The target is Protein S100 from Percomorphaceae.

Target sequence: MPELFTAVAILSGCFKKYAGTDGDPNTLSKAELKKLLQTEFEGLLSKGNDNKEVDRFFEALDQDKNGKVDFVEFSTLVITLGMALNDCPK

Starting minibinder sequence: DIKELKRLYKEAESKLKELEKLVKEKGIHDDEIIRRIKSMKRFLSILKSDIESLENAEEIDEEKIRIVKIQLKILIILIEMYIKKVN

All structures here are computed, and so is every verdict on whether a mutation strengthens, weakens or maintains binding; nothing is measured.

The first variant carries the binder mutations R36Y and I70M. R36, on the binder's second helix, rests against target L85 and hydrogen bonds to its backbone and to target N86. I70, on the third helix, touches target Q63. The variant scores level with the starting design, which remains the parent sequence. Y36 keeps the L85 contact without the hydrogen bonds, while the flexible M70 reaches target L61 and T76 as well as Q63. Gains and losses may cancel, or neither may matter much.

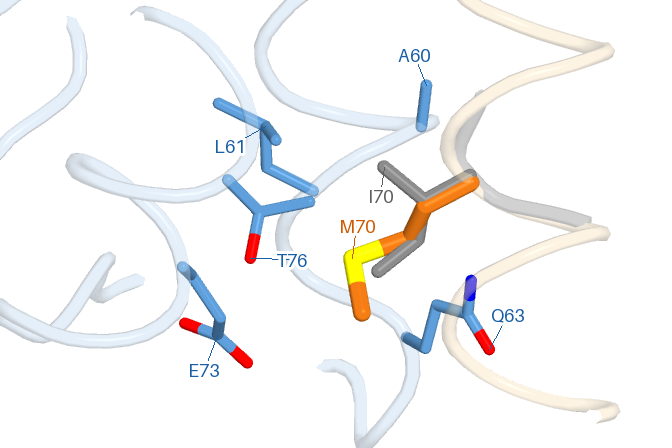
I70M beside target L61, Q63 and T76, with the old side chain in gray, the new one in orange and target residues in blue. These views use one predicted model apiece and draw its polar contacts as dashes; some don't hold up in repeat predictions, and the text doesn't count them.

S39T and L47W both alter the second helix, where S39 lies against target L85 and L47 has no lasting contact. Predicted affinity is lower. W47 reaches target M83, but T39 only grazes that residue, and binder M40 loses its contacts with target A84 and L85. The added bulk may keep the helix from sitting closely.

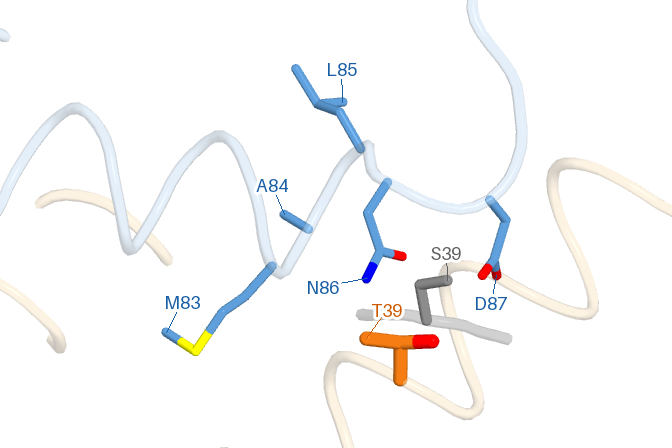
S39T near target M83, A84 and L85.

R42S replaces an arginine that forms a salt bridge with target D87. It comes with I74R, at a third-helix position that nestles against target F57, L77 and T80. This variant scores far below the parent sequence, and no reliable complex is predicted. Burying a charge in a largely nonpolar patch is a plausible cause, though the lost salt bridge could contribute.

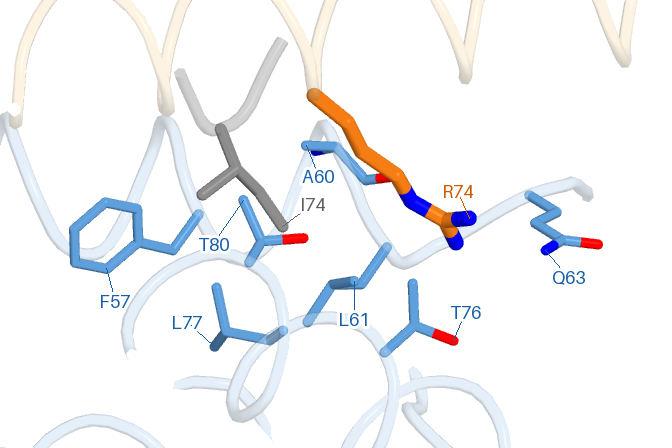
I74R among target F57, L77 and T80.

R42L and I74T revisit the D87 partner and the isoleucine on that nonpolar patch. Together they are expected to hurt. L42 touches target K90 instead of D87, and T74 keeps target L77 and T80 but loses F57. Threonine, being smaller and more polar, probably covers the patch less well, although this pair cannot separate the two effects.

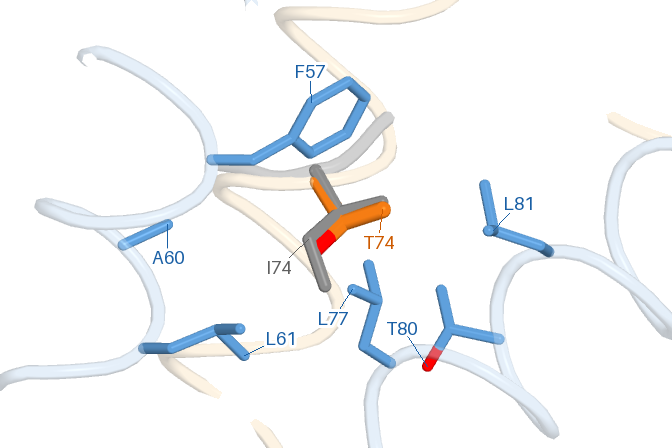
I74T with target F57, L77 and T80.

R36Q and R42N exchange the arginines facing target L85, N86 and D87 for neutral amides. Predicted affinity is about the same. Q36 only brushes target A84 and L85, and N42 has no steady partner, while binder R35 and Y82 pick up contacts with L85. The salt bridge appears dispensable, which points toward position 74 as the trouble in the previous two variants.

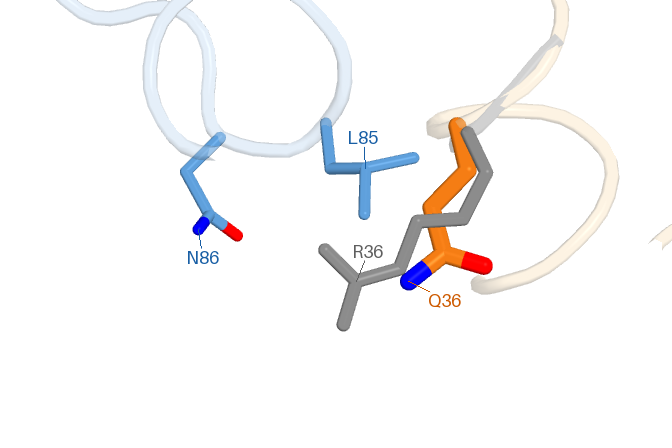
R36Q next to target L85 and N86.

On the third helix, K69E reverses a charge that scarcely reaches target Q63, and L78V shortens a side chain resting on target L81 and L85. The pair is expected to make little difference, so the parent sequence stays. E69 has no lasting contact, and V78 meets target F57 and L85. A smaller aliphatic residue seems able to serve this hydrophobic surface.

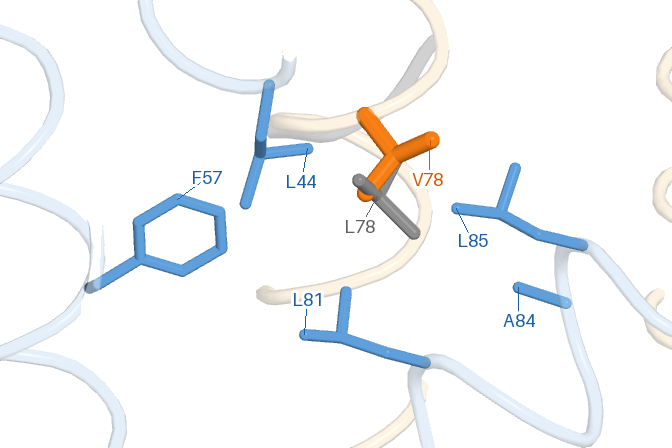
L78V with target F57, L81 and L85.

I74Y and M81H put rings at two positions that share target F57. I74 also touches target L77 and T80, and M81 touches target L44 and E53. Predicted affinity is much lower, and the model finds no dependable binding arrangement. Tyrosine may be too large and histidine too polar here, and either could be responsible.

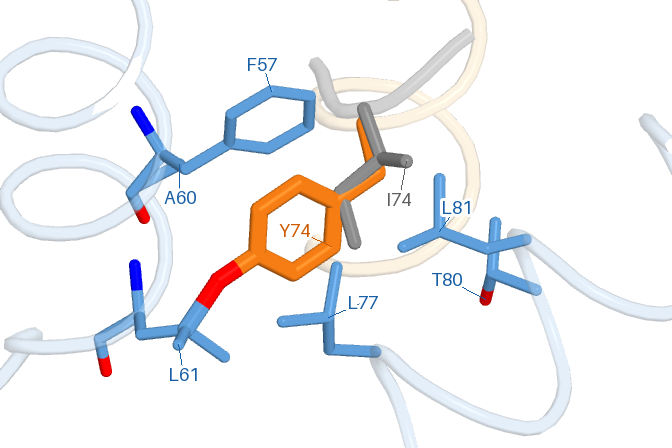
I74Y amid target F57, L61, L77 and T80.

R66N, on its own, changes a third-helix arginine that pairs with target E73. It scores on a par with the parent sequence. N66 hydrogen bonds to Q63 in a target loop instead, so one polar contact can apparently stand in for another.

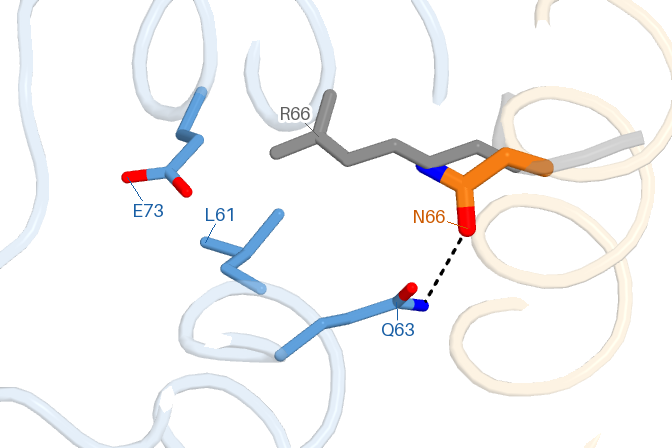
R66N near target Q63 and E73.

R36N shortens the residue that hydrogen bonds to target L85 and N86, and E80Y replaces the third-helix glutamate paired with target R56. Predicted affinity is essentially unchanged. N36 still leans on L85, while Y80 hardly reaches R56. Salt bridges often add little when water competes for both charges, which may be the case here.

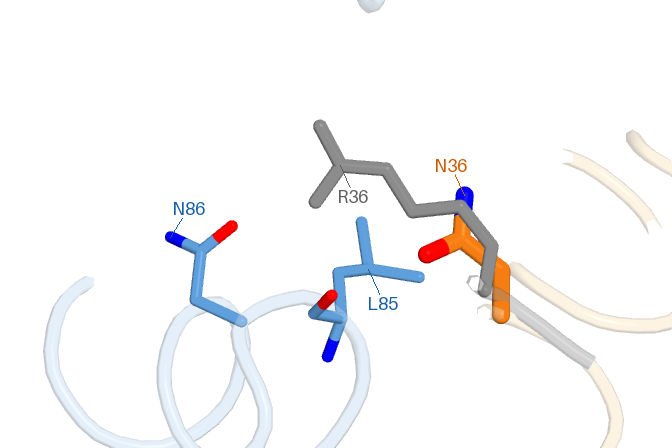
R36N alongside target L85 and N86.

I74T now appears alone, at the position covering target F57, L77 and T80. The variant scores below the parent sequence. T74 touches all three residues, so the list of partners does not explain the drop. More likely, a hydroxyl and a smaller nonpolar surface make poorer use of the same site. This mutation is enough to lower predicted affinity with R42 intact.

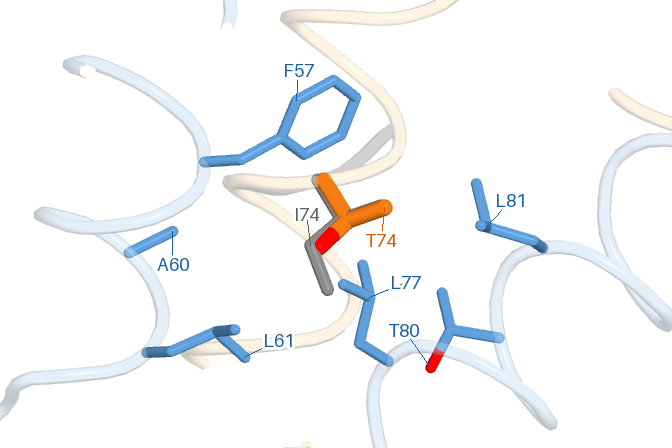
I74T facing target F57, L77 and T80.

I77V and K84F lie further along the third helix. I77 sits against target R56 and F57, and K84 just skims S46 and N49 in a target loop. Predicted affinity is higher, and this variant becomes the parent sequence. V77 keeps both partners, and F84 settles against S46 and N49. Binder L78 also gains target F57, and binder K85 hydrogen bonds to the backbone of target G43. The ring may give the helix end a broader footing on the loop, but the smaller valine could share the credit.

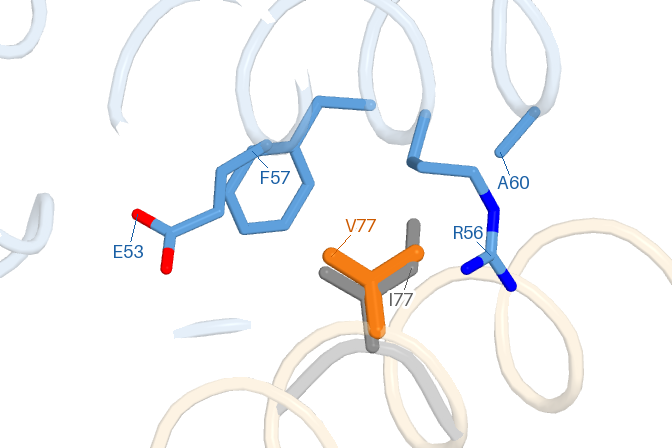
I77V beside target R56 and F57.

In the new parent sequence, K73 lies over target A60, and L78 touches target F57, L81 and L85. K73D and L78Y together are expected to hurt badly, and they yield no trustworthy model of the complex. Tyrosine may overfill a site that accepts leucine or valine, while aspartate would put a charge where the lysine's hydrocarbon stem covered A60.

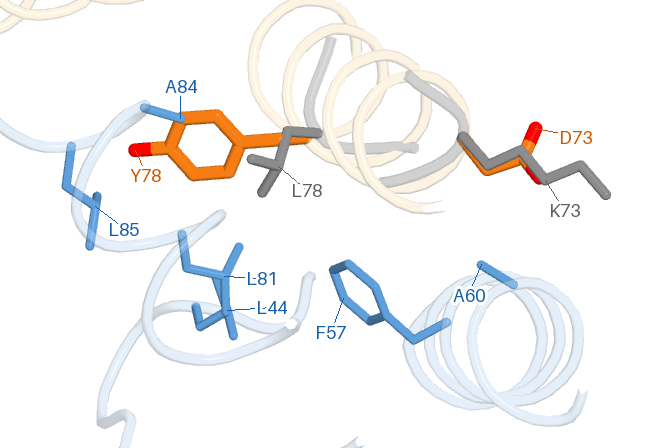
L78Y and K73D with target F57, A60, L81 and L85.

M40R and Q71E introduce a charge on each contacting helix. M40 touches target L85 and shares a backbone hydrogen bond with target A84, and Q71 rests on target T80. The variant scores far below the parent sequence. The binder shifts, both new residues make only glancing contact, and binder R36 and S39 come away from L85. This uncharged stretch of target helix probably offers little to offset stripping water from either charge.

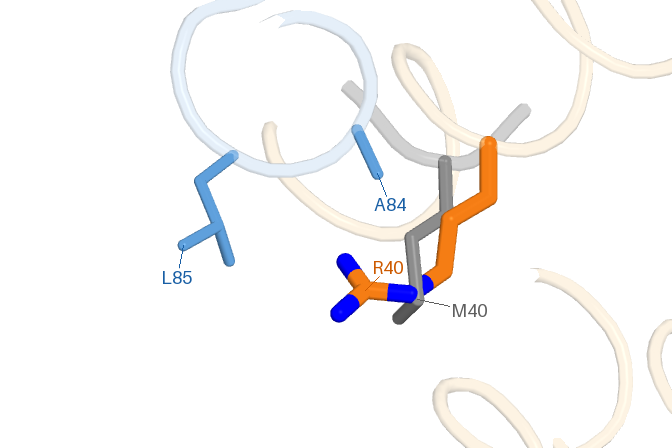
M40R close to target A84 and L85.

K69L changes a residue at the fringe of target Q63, while I74K changes the one seated on target F57, L77 and T80. Predicted affinity is far lower, with no convincing bound structure. Position 69 tolerated a charge reversal earlier, so the likelier cause is lysine in the nonpolar site, echoing the arginine variant.

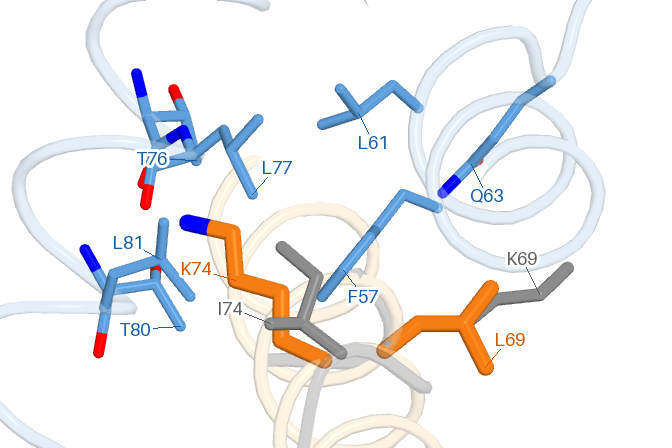
I74K and K69L, laid onto the earlier design's pose, with target F57, Q63, L77 and T80.

R36N returns as a single mutation, replacing the arginine that touches target L85 and hydrogen bonds to L85 and N86. It is expected neither to help nor to hurt. N36 retains only the packing on L85, which suggests that those hydrogen bonds contribute little.

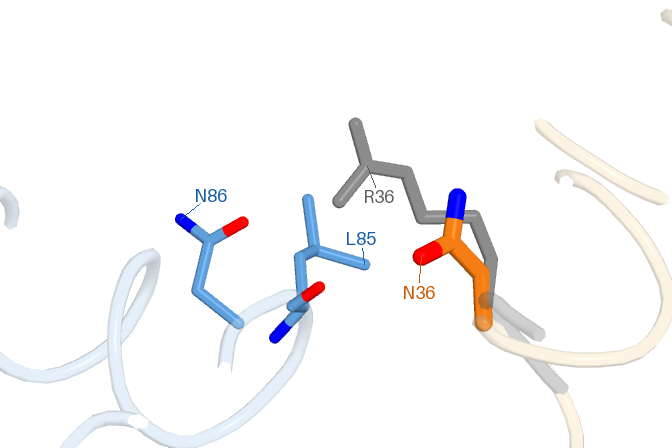
R36N by target L85 and N86.

L78V trims the leucine on target F57, L81 and L85, and E80Q neutralizes the partner of target R56. The variant scores about even with the parent sequence and is not carried forward. V78 keeps F57 and L85, and Q80 still hydrogen bonds to R56. Both mutations preserve much of the original chemistry, which probably explains the tolerance.

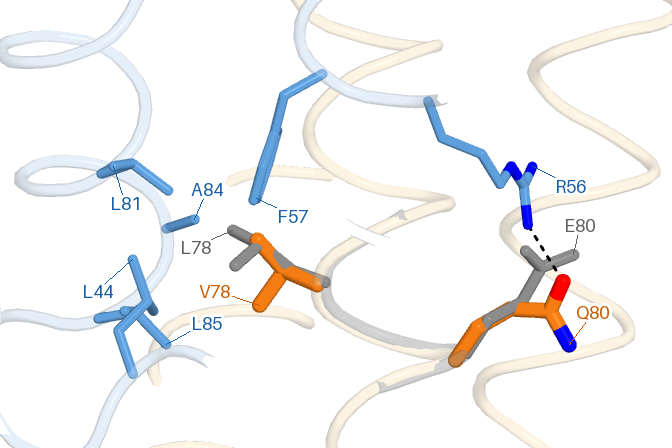
L78V and E80Q with target R56, F57, L81 and L85.

I70F and Q71T alter neighbors that touch target Q63 and T80, respectively. Predicted affinity is much lower. F70 spreads over target A60, L61, T76 and L77, while T71 scarcely reaches T80. The extra contacts are no guarantee of a better fit: the rigid ring may crowd the site, or the shorter threonine may give up support that glutamine supplied.

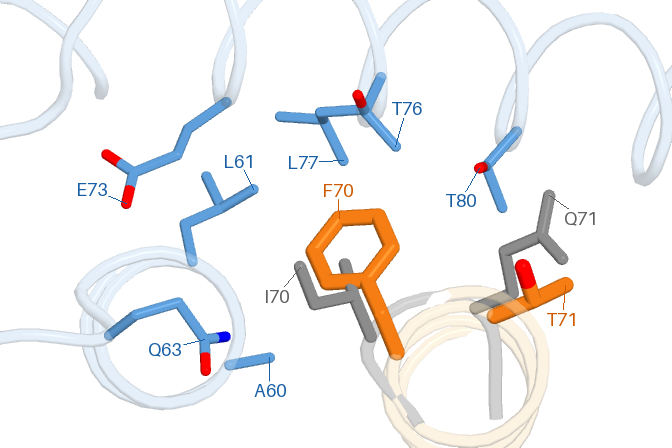
I70F and Q71T with target A60, L61, T76, L77 and T80.

M81I changes a methionine that now touches target L44, L45, E53 and F57. The variant scores above the parent sequence and takes its place. I81 touches only E53 and F57, and binder R36 loses its hydrogen bonds, so the contacts alone do not account for the gain. Isoleucine is compact and less flexible than methionine, and it may fit against F57 with less freedom to lose on binding.

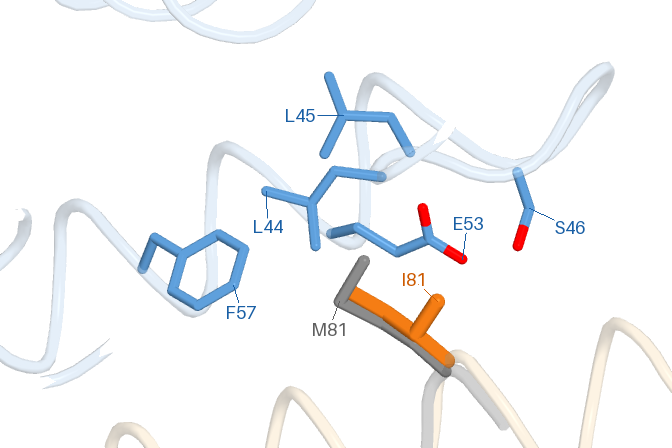
M81I near target L44, L45, E53 and F57.

F43L replaces a second-helix ring lying on target T80, M83 and A84, and I70M replaces the isoleucine touching target Q63. The pair is expected to help, and it is kept. L43 holds M83 and A84, and M70 reaches target L61, Q63 and T76. Binder S39 and M40 now pack against A84 in place of hydrogen bonding to its backbone. I70M brought no net gain alongside R36Y, which hints that the smaller leucine lets the helix seat better, but neither mutation is tested alone.

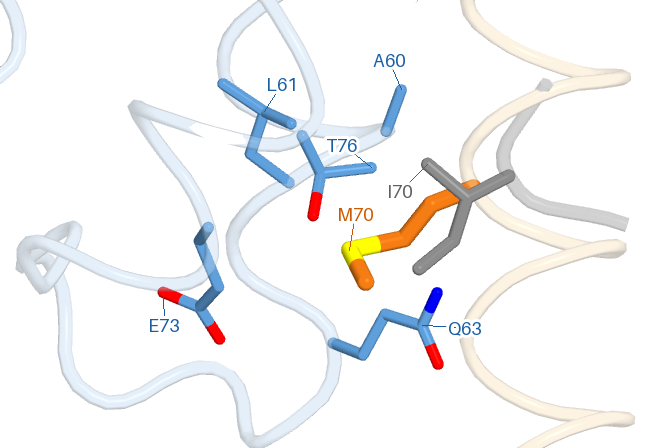
I70M with target L61, Q63 and T76.

The best design overall carries F43L, I70M, I77V, M81I and K84F. It scores far above the starting design, and its interface is predicted with confidence.

Final sequence: DIKELKRLYKEAESKLKELEKLVKEKGIHDDEIIRRIKSMKRLLSILKSDIESLENAEEIDEEKIRIVKMQLKILIVLIEIYIFKVN

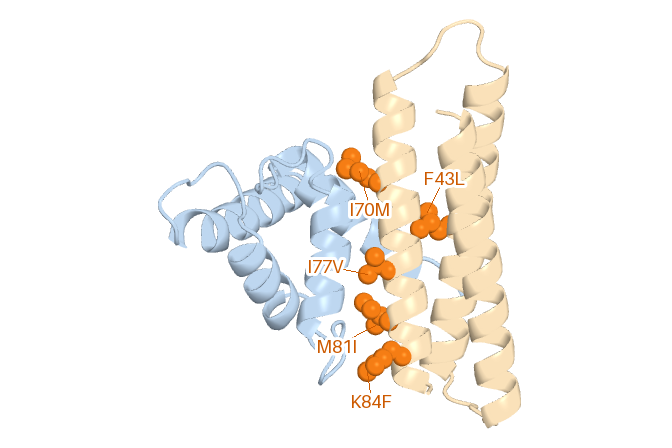
The final complex, with the target in pale blue, the binder in pale orange and the side chains that differ from the start as orange spheres.

For this target, the predictions favor medium-sized aliphatic side chains along the binder's third helix, covering target F57, L61, L77, L81 and L85. Binder position 74 looks the most demanding: isoleucine is preferred, and every variant with a polar, charged or aromatic replacement scores lower. Position 78 takes leucine or valine, and isoleucine outscores methionine at 81. Valine at 77 is favored together with phenylalanine at 84, which rests on the target's S46 and N49 loop. Likewise, leucine at 43, against target M83 and A84, is favored together with methionine at 70, against target L61 and T76.

The predictions also favor leaving binder M40 and Q71 in place, although the evidence comes only from paired mutations. Binder positions 36, 42, 66, 69 and 80 are more forgiving, and the salt bridges to target R56, E73 and D87 each appear optional. The changes to avoid are new charges on the nonpolar face and large rings at its center, at binder positions 70, 74 and 78, since every variant containing one has much lower predicted affinity.